How can one small protein cover a patch of exposed hydrophobic side chains while also satisfying the charged and polar groups around it? That is the problem posed by this target, a STAS domain-containing protein, whose largely helical site mixes leucines, alanines and a tryptophan with serines, arginines and a lysine.

The target sequence is: MTAIDESATYARSTTLREASLTQDLLGLRSTVADVLLSHAGRVVVDVSDLDRPSSSAVAALLWAKRSCARAGVEFEVRGARTSNRDVLRRCGLRLGDGGRQ

The starting design, an 86-residue minibinder, is: NEEEEEKAIKFIAKFITTELKINIKEEAEDDKLSKKEKKEIKKILKEFAKDLKSGKGKDRKKLKILLEMFREEYPYYKKELKKLKK

Backbone model:
């Protein structure tokens, strides 16, 4: 039997942009909270608008990684520019290829 | 106030430092990191902590939100910090 499990395949995504990072932090916090409360889905954070990730953006990503890991929720960073991938990976962030080529 | 902002920045920098140390330990088992690479990661962390401090004043709301987020994780993270201090 192949039941569609929306919670298992559904990604909850949010975006971090440097110009609006304060507002985006609230969105990230809300997205993670929603997934952890429902125990449904996974968290994806799009960073394609970051030219060079600020320390605040990296701190937010590490916070999300740790929150998701504590709850057993999958977490990945999407859209990292080539110049930023090594720095983000060395910070311990999982970089996915989902949806962006 | 500025004194509490400085303490918050130091707490955030400490959590980032601890997260990187945990990753280095885990990477050493799966994807060995050289002594040189571990040193570079520590250098990156120092630069991140400096960036957080330079964001004072105009980014105060951002820092408060970050502090609230990290305070939620601090009790769990504190146990991991003690394991790494040996």
């Amino acid at each position: 039997m192949t039941a569609i499990d929306e919670s298992a395949t559904y990604a909850r995504s949010t975006t971090l942009r440097e110009a609006s990072l304060t507002q985006d932090l609230l969105g990230l916090r809300s997205t993670v909270a929603d997934v952890l409360l429902s125990h449904a889905g996974r968290v994806v954070v799009d960073v394609s608008d970051l030219d060079r990730p600020s320390s605040s953006a990296v701190a937010a990503l590490l916070w999300a990684k740790r929150s998701c890991a504590r709850a057993g929720v999958e977490f990945e960073v999407r859209g990292a520019r080539t110049s930023n991938r090594d720095v983000l990976r060395r910070c311990g962030l999982r970089l996915g290829d989902g949806g962006r080529q | 106030n500025e004194e509490e902002e400085e303490k918050a920045i130091k707490f955030i920098a400490k959590f980032i430092t601890t997260e990187l140390k945990i990753n280095i330990k885990e990477e050493a088992e799966d994807d060995k990191l050289s002594k040189k690479e571990k040193k570079e990661i520590k250098k990156i962390l120092k630069e991140f902590a400096k960036d957080l401090k330079s964001g004072k004043g105009k980014d105060r709301k951002k820092l408060k939100i970050l502090l609230e987020m990290f305070r939620e994780e601090y009790p769990y993270y504190k146990k991991e910090l003690k394991k790494l201090k040996k």

All structures and effects described here come from computation, not experiment. At the start, binder helix 1 lies against target A59, L62 and C91, helix 2 meets target S55, V58 and R90, and helix 3 runs from target L21 past W63 to R70. Each candidate adds swaps to the baseline, the best design so far, and only an improvement is carried forward. Swaps always refer to the binder.

The F48I+I65F+Y77D candidate shows greatly reduced predicted binding. In the baseline, F48 rests on target S55 and V58, I65 on target L25 and L26, and Y77 on target R66. The candidate cannot be placed reliably, so there are no new contacts to interpret, though disturbing these separate patches together may be too much.

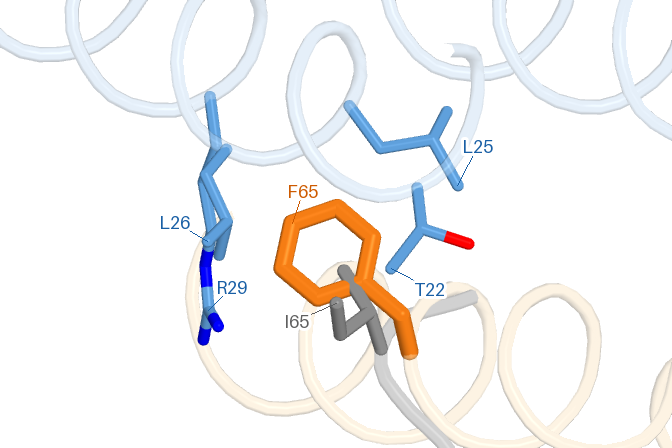
I65F, laid onto the earlier pose, with the old side chain gray, the new one orange and target T22, L25, L26 and R29 blue. Only one of the repeated predictions is pictured each time, with dashes for its possible hydrogen bonds; the text goes by what most predictions agree on, which may be fewer bonds.

Built from the same baseline, K62Q+E72T is predicted to bind about equally well. On helix 3, K62 lies against target L21, L25 and S56, whereas Q62 hydrogen-bonds to target T22 and S56. T72 gives up the salt bridge to target R29, so gain and loss may cancel.

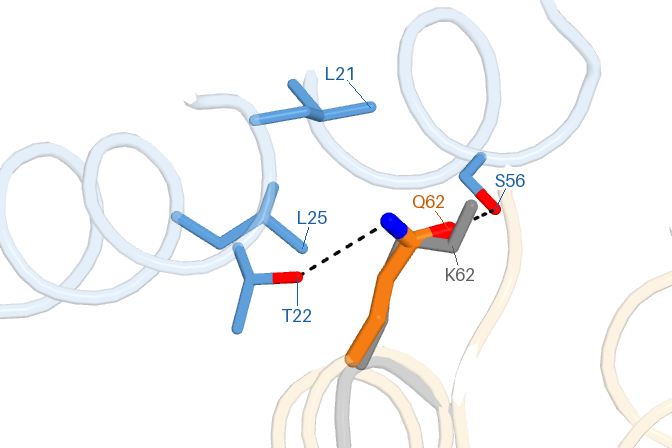
K62Q beside target L21, T22, L25 and S56.

With I41W+E68W, the modelled complex seems more loosely bound. W41 keeps helix 2 on target R90 and adds C91, but W68 merely leans on target R29, where glutamate forms a salt bridge. Helix 3 also loses packing against target L25, S67 and R70, suggesting that the bulky rings unsettle its fit.

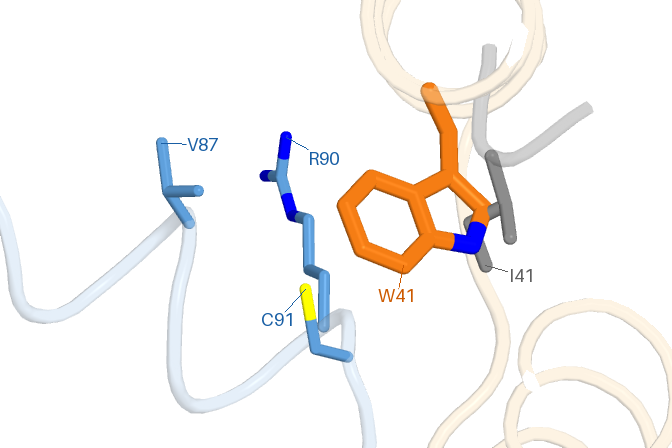
I41W beside target V87, R90 and C91.

For I16L+L20S+E27Q, predicted affinity goes up, and all three helix 1 swaps enter the baseline. L16 keeps target A59 but leaves L62, and S20 lets go of target C91. Unlike the unengaged E27, however, Q27 hydrogen-bonds to the backbone of target R89. Binder E26 also gains a salt bridge to target K65, and binder I44 meets R90. Better overall seating may outweigh the lost hydrophobic contact.

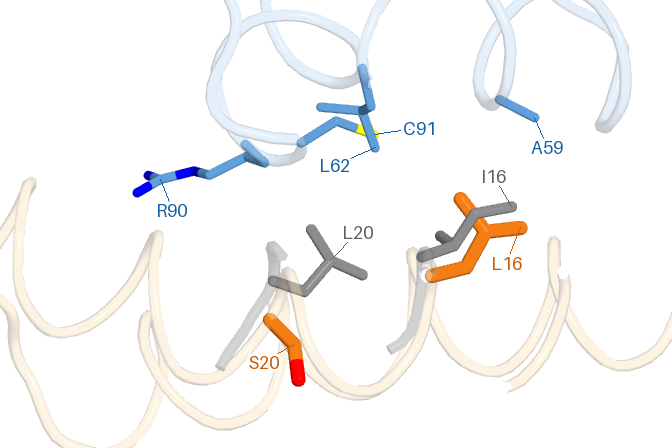
I16L and L20S with target A59, L62, R90 and C91.

The E19D+D51L+L52H candidate shows reduced predicted binding. Aspartate is a carbon shorter than glutamate, and D19 reaches neither target L62 nor the former salt-bridge partner, R66. On helix 2, L51 cannot keep the hydrogen bond to target S55, and H52 loses an already faint contact. The whole pose shifts, making blame hard to assign.

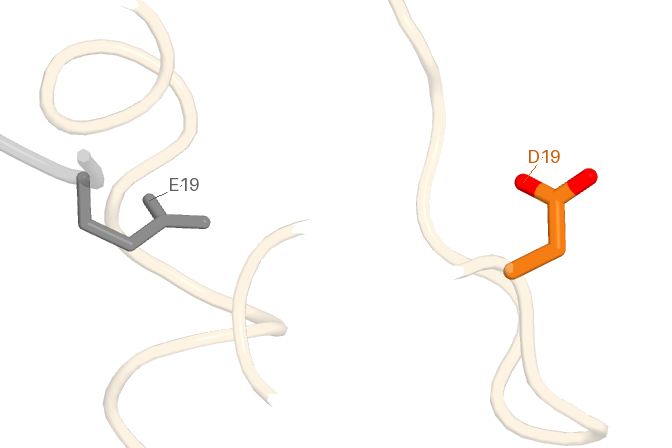
E19D, with the old binder laid onto the new pose and no target residue near enough to draw.

Made from the baseline, E72P+E73D+Y74I is predicted to be the weaker binder. P72 loses the salt bridge to target R29, and proline, lacking a backbone NH, may distort helix 3. D73 still pairs with target R70 but hydrogen-bonds to W63 in place of S67. Position 74 stays off the target in both designs.

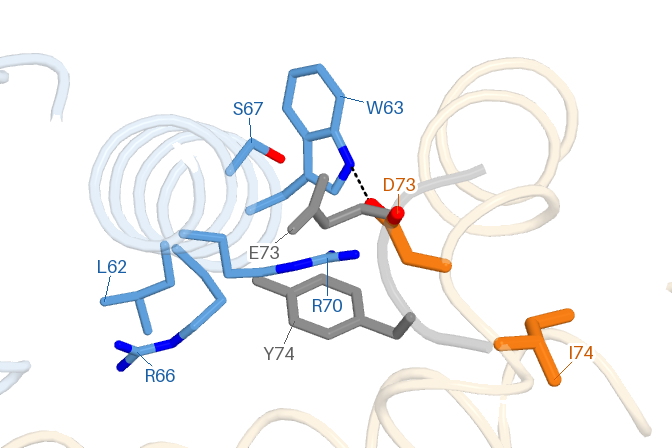
E73D and Y74I with target W63, R66, S67 and R70.

With K62S+I65L+Y76F, the modelled complex seems more tightly bound, and this becomes the baseline. The small S62 sits against target L21 and T22, with a backbone hydrogen bond to the latter. L65 still covers target L25 and L26, and F76 stays on target R70 without the tyrosine hydroxyl. Removing the long lysine may let helix 3 settle, although no swap is tested alone.

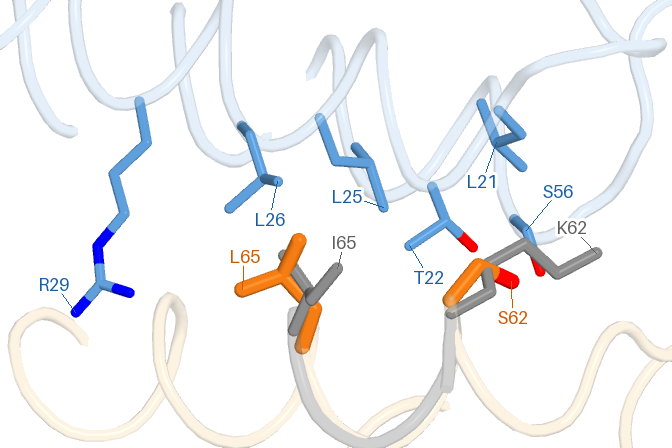
K62S and I65L with target L21, T22, L25 and L26.

For L52M+F70L, predicted affinity rises, and both swaps are kept. The flexible M52 extends leucine's contact with target S55 to S56, while L70 keeps target W63 but releases A59. Binder F15 now covers that alanine, and binder K58 hydrogen-bonds to target S55, so the benefit may come partly from neighbours rearranging.

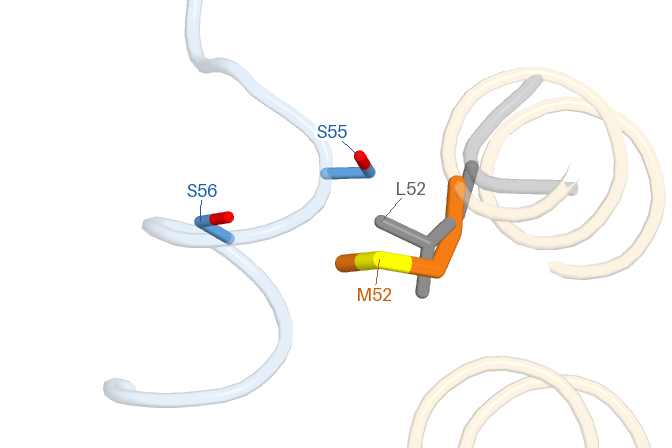
L52M beside target S55 and S56.

The I44L+F48L candidate shows weaker predicted binding. L44 adds target V87 to its contacts with R90 and C91. But the F48 ring spans target S54, S55, V58, V87 and C91, whereas L48 reaches only S55 and V58. Leucine is probably too small to fill this space.

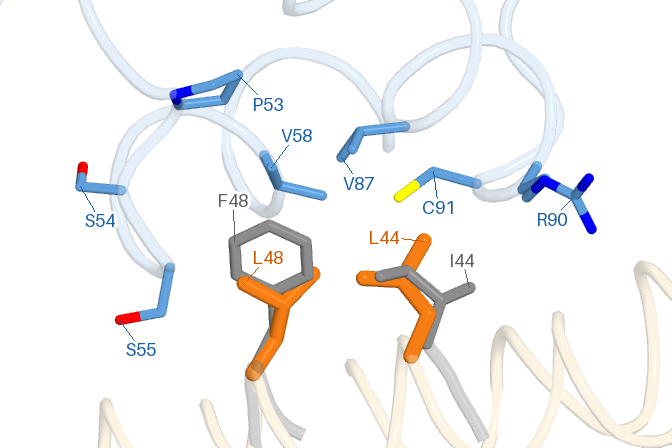
F48L and I44L with target S55, V58, V87, R90 and C91.

Derived from the baseline, I12E+E19D+L45Y is expected to bind less strongly. E12 loses a glancing contact with target A59, yet D19 retains its salt bridge to target R66, and Y45 adds a hydrogen bond to the backbone of target C91. These local contacts explain little. The cost may lie elsewhere, as binder F15, E26 and E40 lose target L62, R66 and R90, respectively.

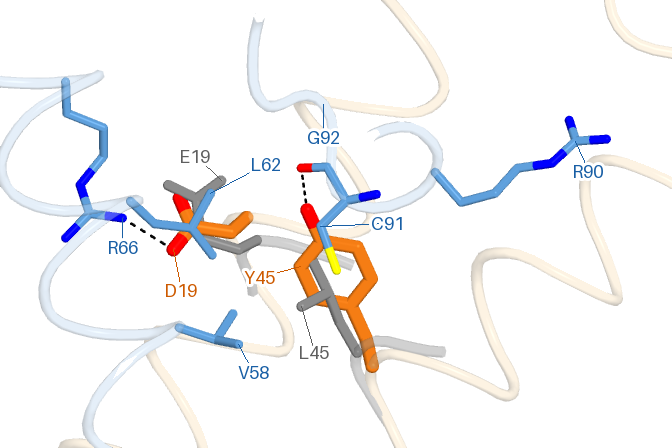
L45Y and E19D with target L62, R66 and C91.

With N23L+Q27D+S62I, the modelled complex seems about as tightly bound. Positions 23 and 27 lose their hydrogen bonds to the target backbone around R90, and L23 rests on target G92 instead. I62 stays on target L21 and T22 without serine's backbone hydrogen bond. Extra hydrophobic surface and a new salt bridge from binder E19 to target K65 may compensate.

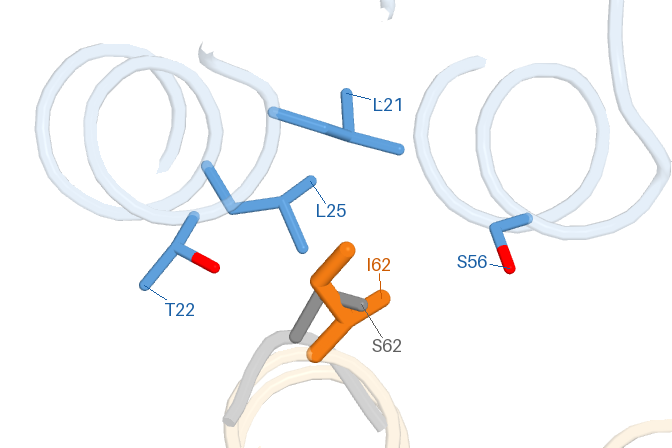
S62I beside target L21, T22, L25 and S56.

For L16R+D59M+S62N, predicted affinity drops sharply. Baseline L16 touches target A59, while loop residue D59 and helix residue S62 hydrogen-bond to target T22. No dependable arrangement emerges for the candidate, so a poor fit of charged arginine against the alanine remains a guess.

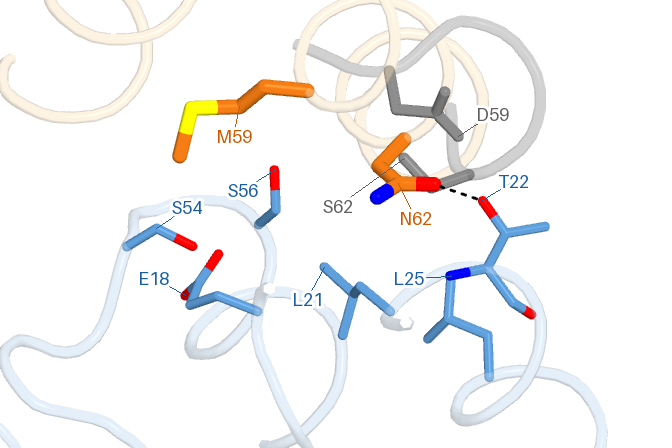
S62N and D59M with target L21, T22, L25 and S56.

The I12F+I44M+F48Y candidate shows much weaker predicted binding. F12 makes no lasting contact, and M44 adds target V87. Y48 hydrogen-bonds to the backbone of target P53 but loses C91. Its hydroxyl may displace the ring, though the contacts hardly explain so large a fall.

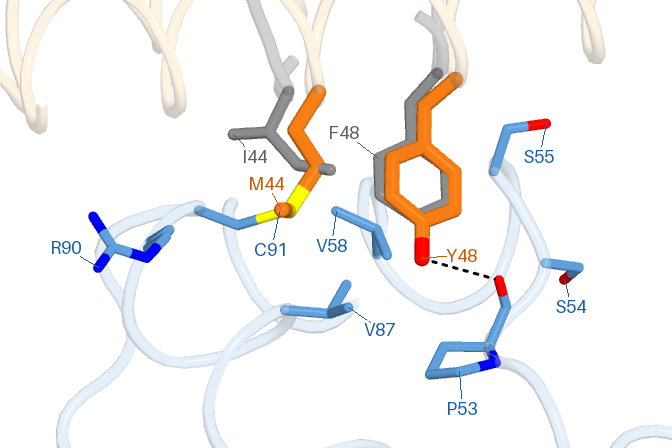
F48Y and I44M with target P53, V58, V87 and C91.

Built on the baseline, F15S+E19L+K58F is predicted to bind more weakly. S15 abandons target A59 and L62, L19 touches target R66 but cannot pair with its charge, and F58 loses the loop's hydrogen bond to target S55. Each swap removes chemistry that matches its partner, so any could contribute.

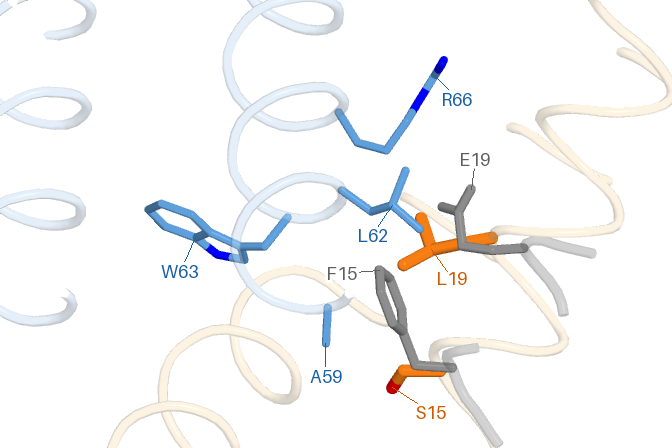
E19L and F15S with target A59, L62, W63 and R66.

With E19D+E26Y+L66F, the modelled complex seems far more loosely bound. Baseline E19 pairs with target R66, E26 pairs with target K65 and R66, and L66 fits against target S56, A59 and A60. The candidate's placement is too uncertain to read, but weakened charge pairing and a crowded phenyl ring are plausible causes.

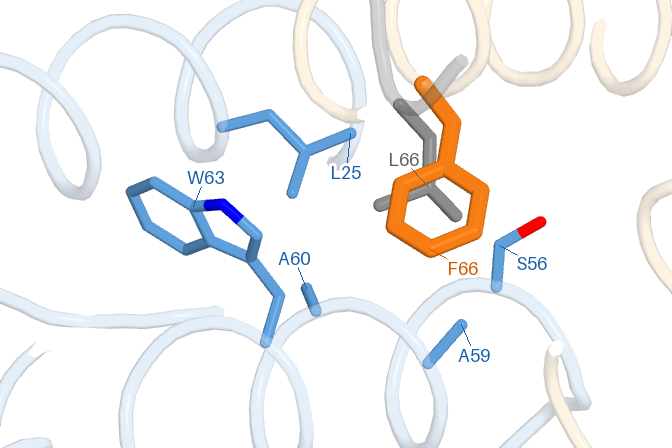
L66F among target L25, S56, A59, A60 and W63.

For K58R+S62F+E68V, predicted affinity is down. R58 keeps the charge but loses the hydrogen bond to target S55, and V68 forfeits the salt bridge to target R29. F62 spreads onto target L25 and S56 while losing the backbone bond to T22. The wider packing apparently fails to repay the polar losses.

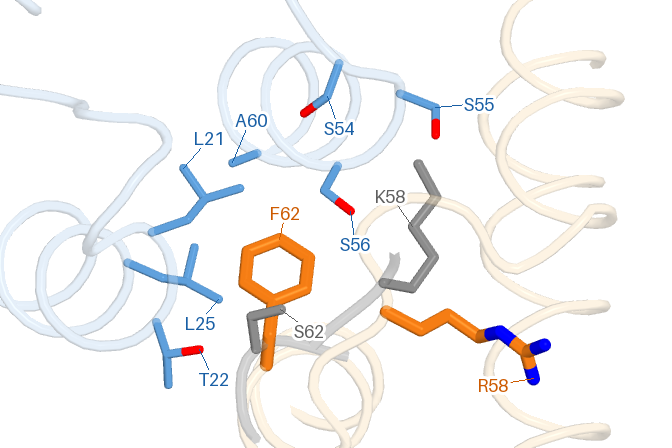
S62F and K58R with target L21, T22, L25, S55 and S56.

The I41E+K58M candidate shows greatly reduced predicted binding. Like isoleucine, E41 lies against target R90, but no salt bridge forms, so it may be shielded from water without reward. M58 exchanges the hydrogen bond to target S55 for packing on S56. Binder N23 and I44 also lose contacts with target R90 and C91, respectively.

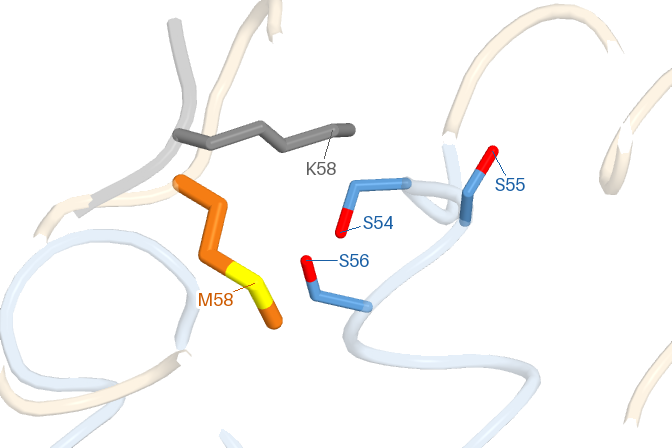
K58M beside target S54, S55 and S56.

Made from the baseline, Q27M+F48I+F76Y is expected to be the weaker binder. M27 cannot reproduce glutamine's hydrogen bonds to the backbone of target R89 and R90, and I48 retains only target S55 and V58. Y76 still rests on target R70, making the other swaps the likelier causes.

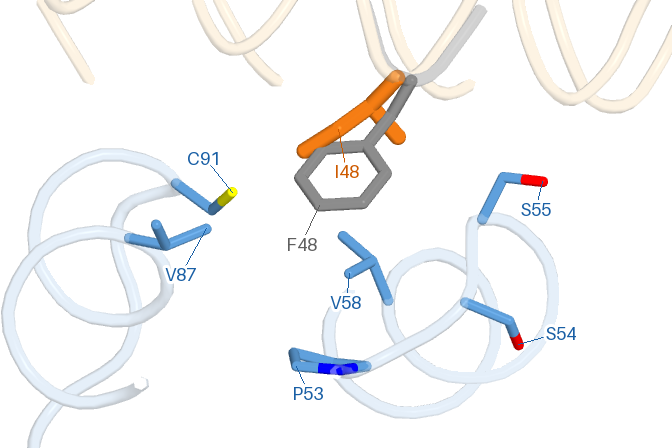
F48I among target S54, S55, V58, V87 and C91.

The best design carries I16L+L20S+E27Q+L52M+K62S+I65L+F70L+Y76F. Its interface is confidently modelled, and it is predicted to bind far better than the start.

Its sequence is: NEEEEEKAIKFIAKFLTTESKINIKEQAEDDKLSKKEKKEIKKILKEFAKDMKSGKGKDRKSLKLLLEMLREEYPFYKKELKKLKK

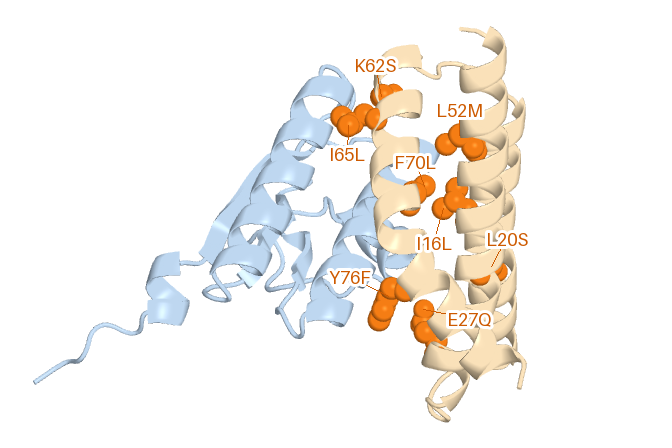
The final complex, with the target pale blue, the binder pale orange and side chains that differ from the start as orange spheres.

Because swaps always come in groups, preferences at single positions are inferences. The predictions favor a closely fitted hydrophobic centre: binder F48 across target V58, V87 and C91, binder F15, L16 and L66 around target A59, and binder M69 and L70 on target W63. Toward the edges, they favor binder I41 and I44 along target R90, M52 on target S55 and S56, L65 on target L25 and L26, and F76 on target R70.

Around that packing, they favor glutamates at binder positions 19, 26, 68 and 73 facing the target's basic side chains, Q27 bonding to the target backbone, and K58 reaching target S55. Binder position 62 appears more tolerant, with serine in the best design. The changes to avoid are those that accompany weaker predicted binding: shrinking F48 or adding a hydroxyl to it, shortening or neutralizing E19, replacing K58 or E68, putting charge at positions 16 or 41, and placing proline in helix 3.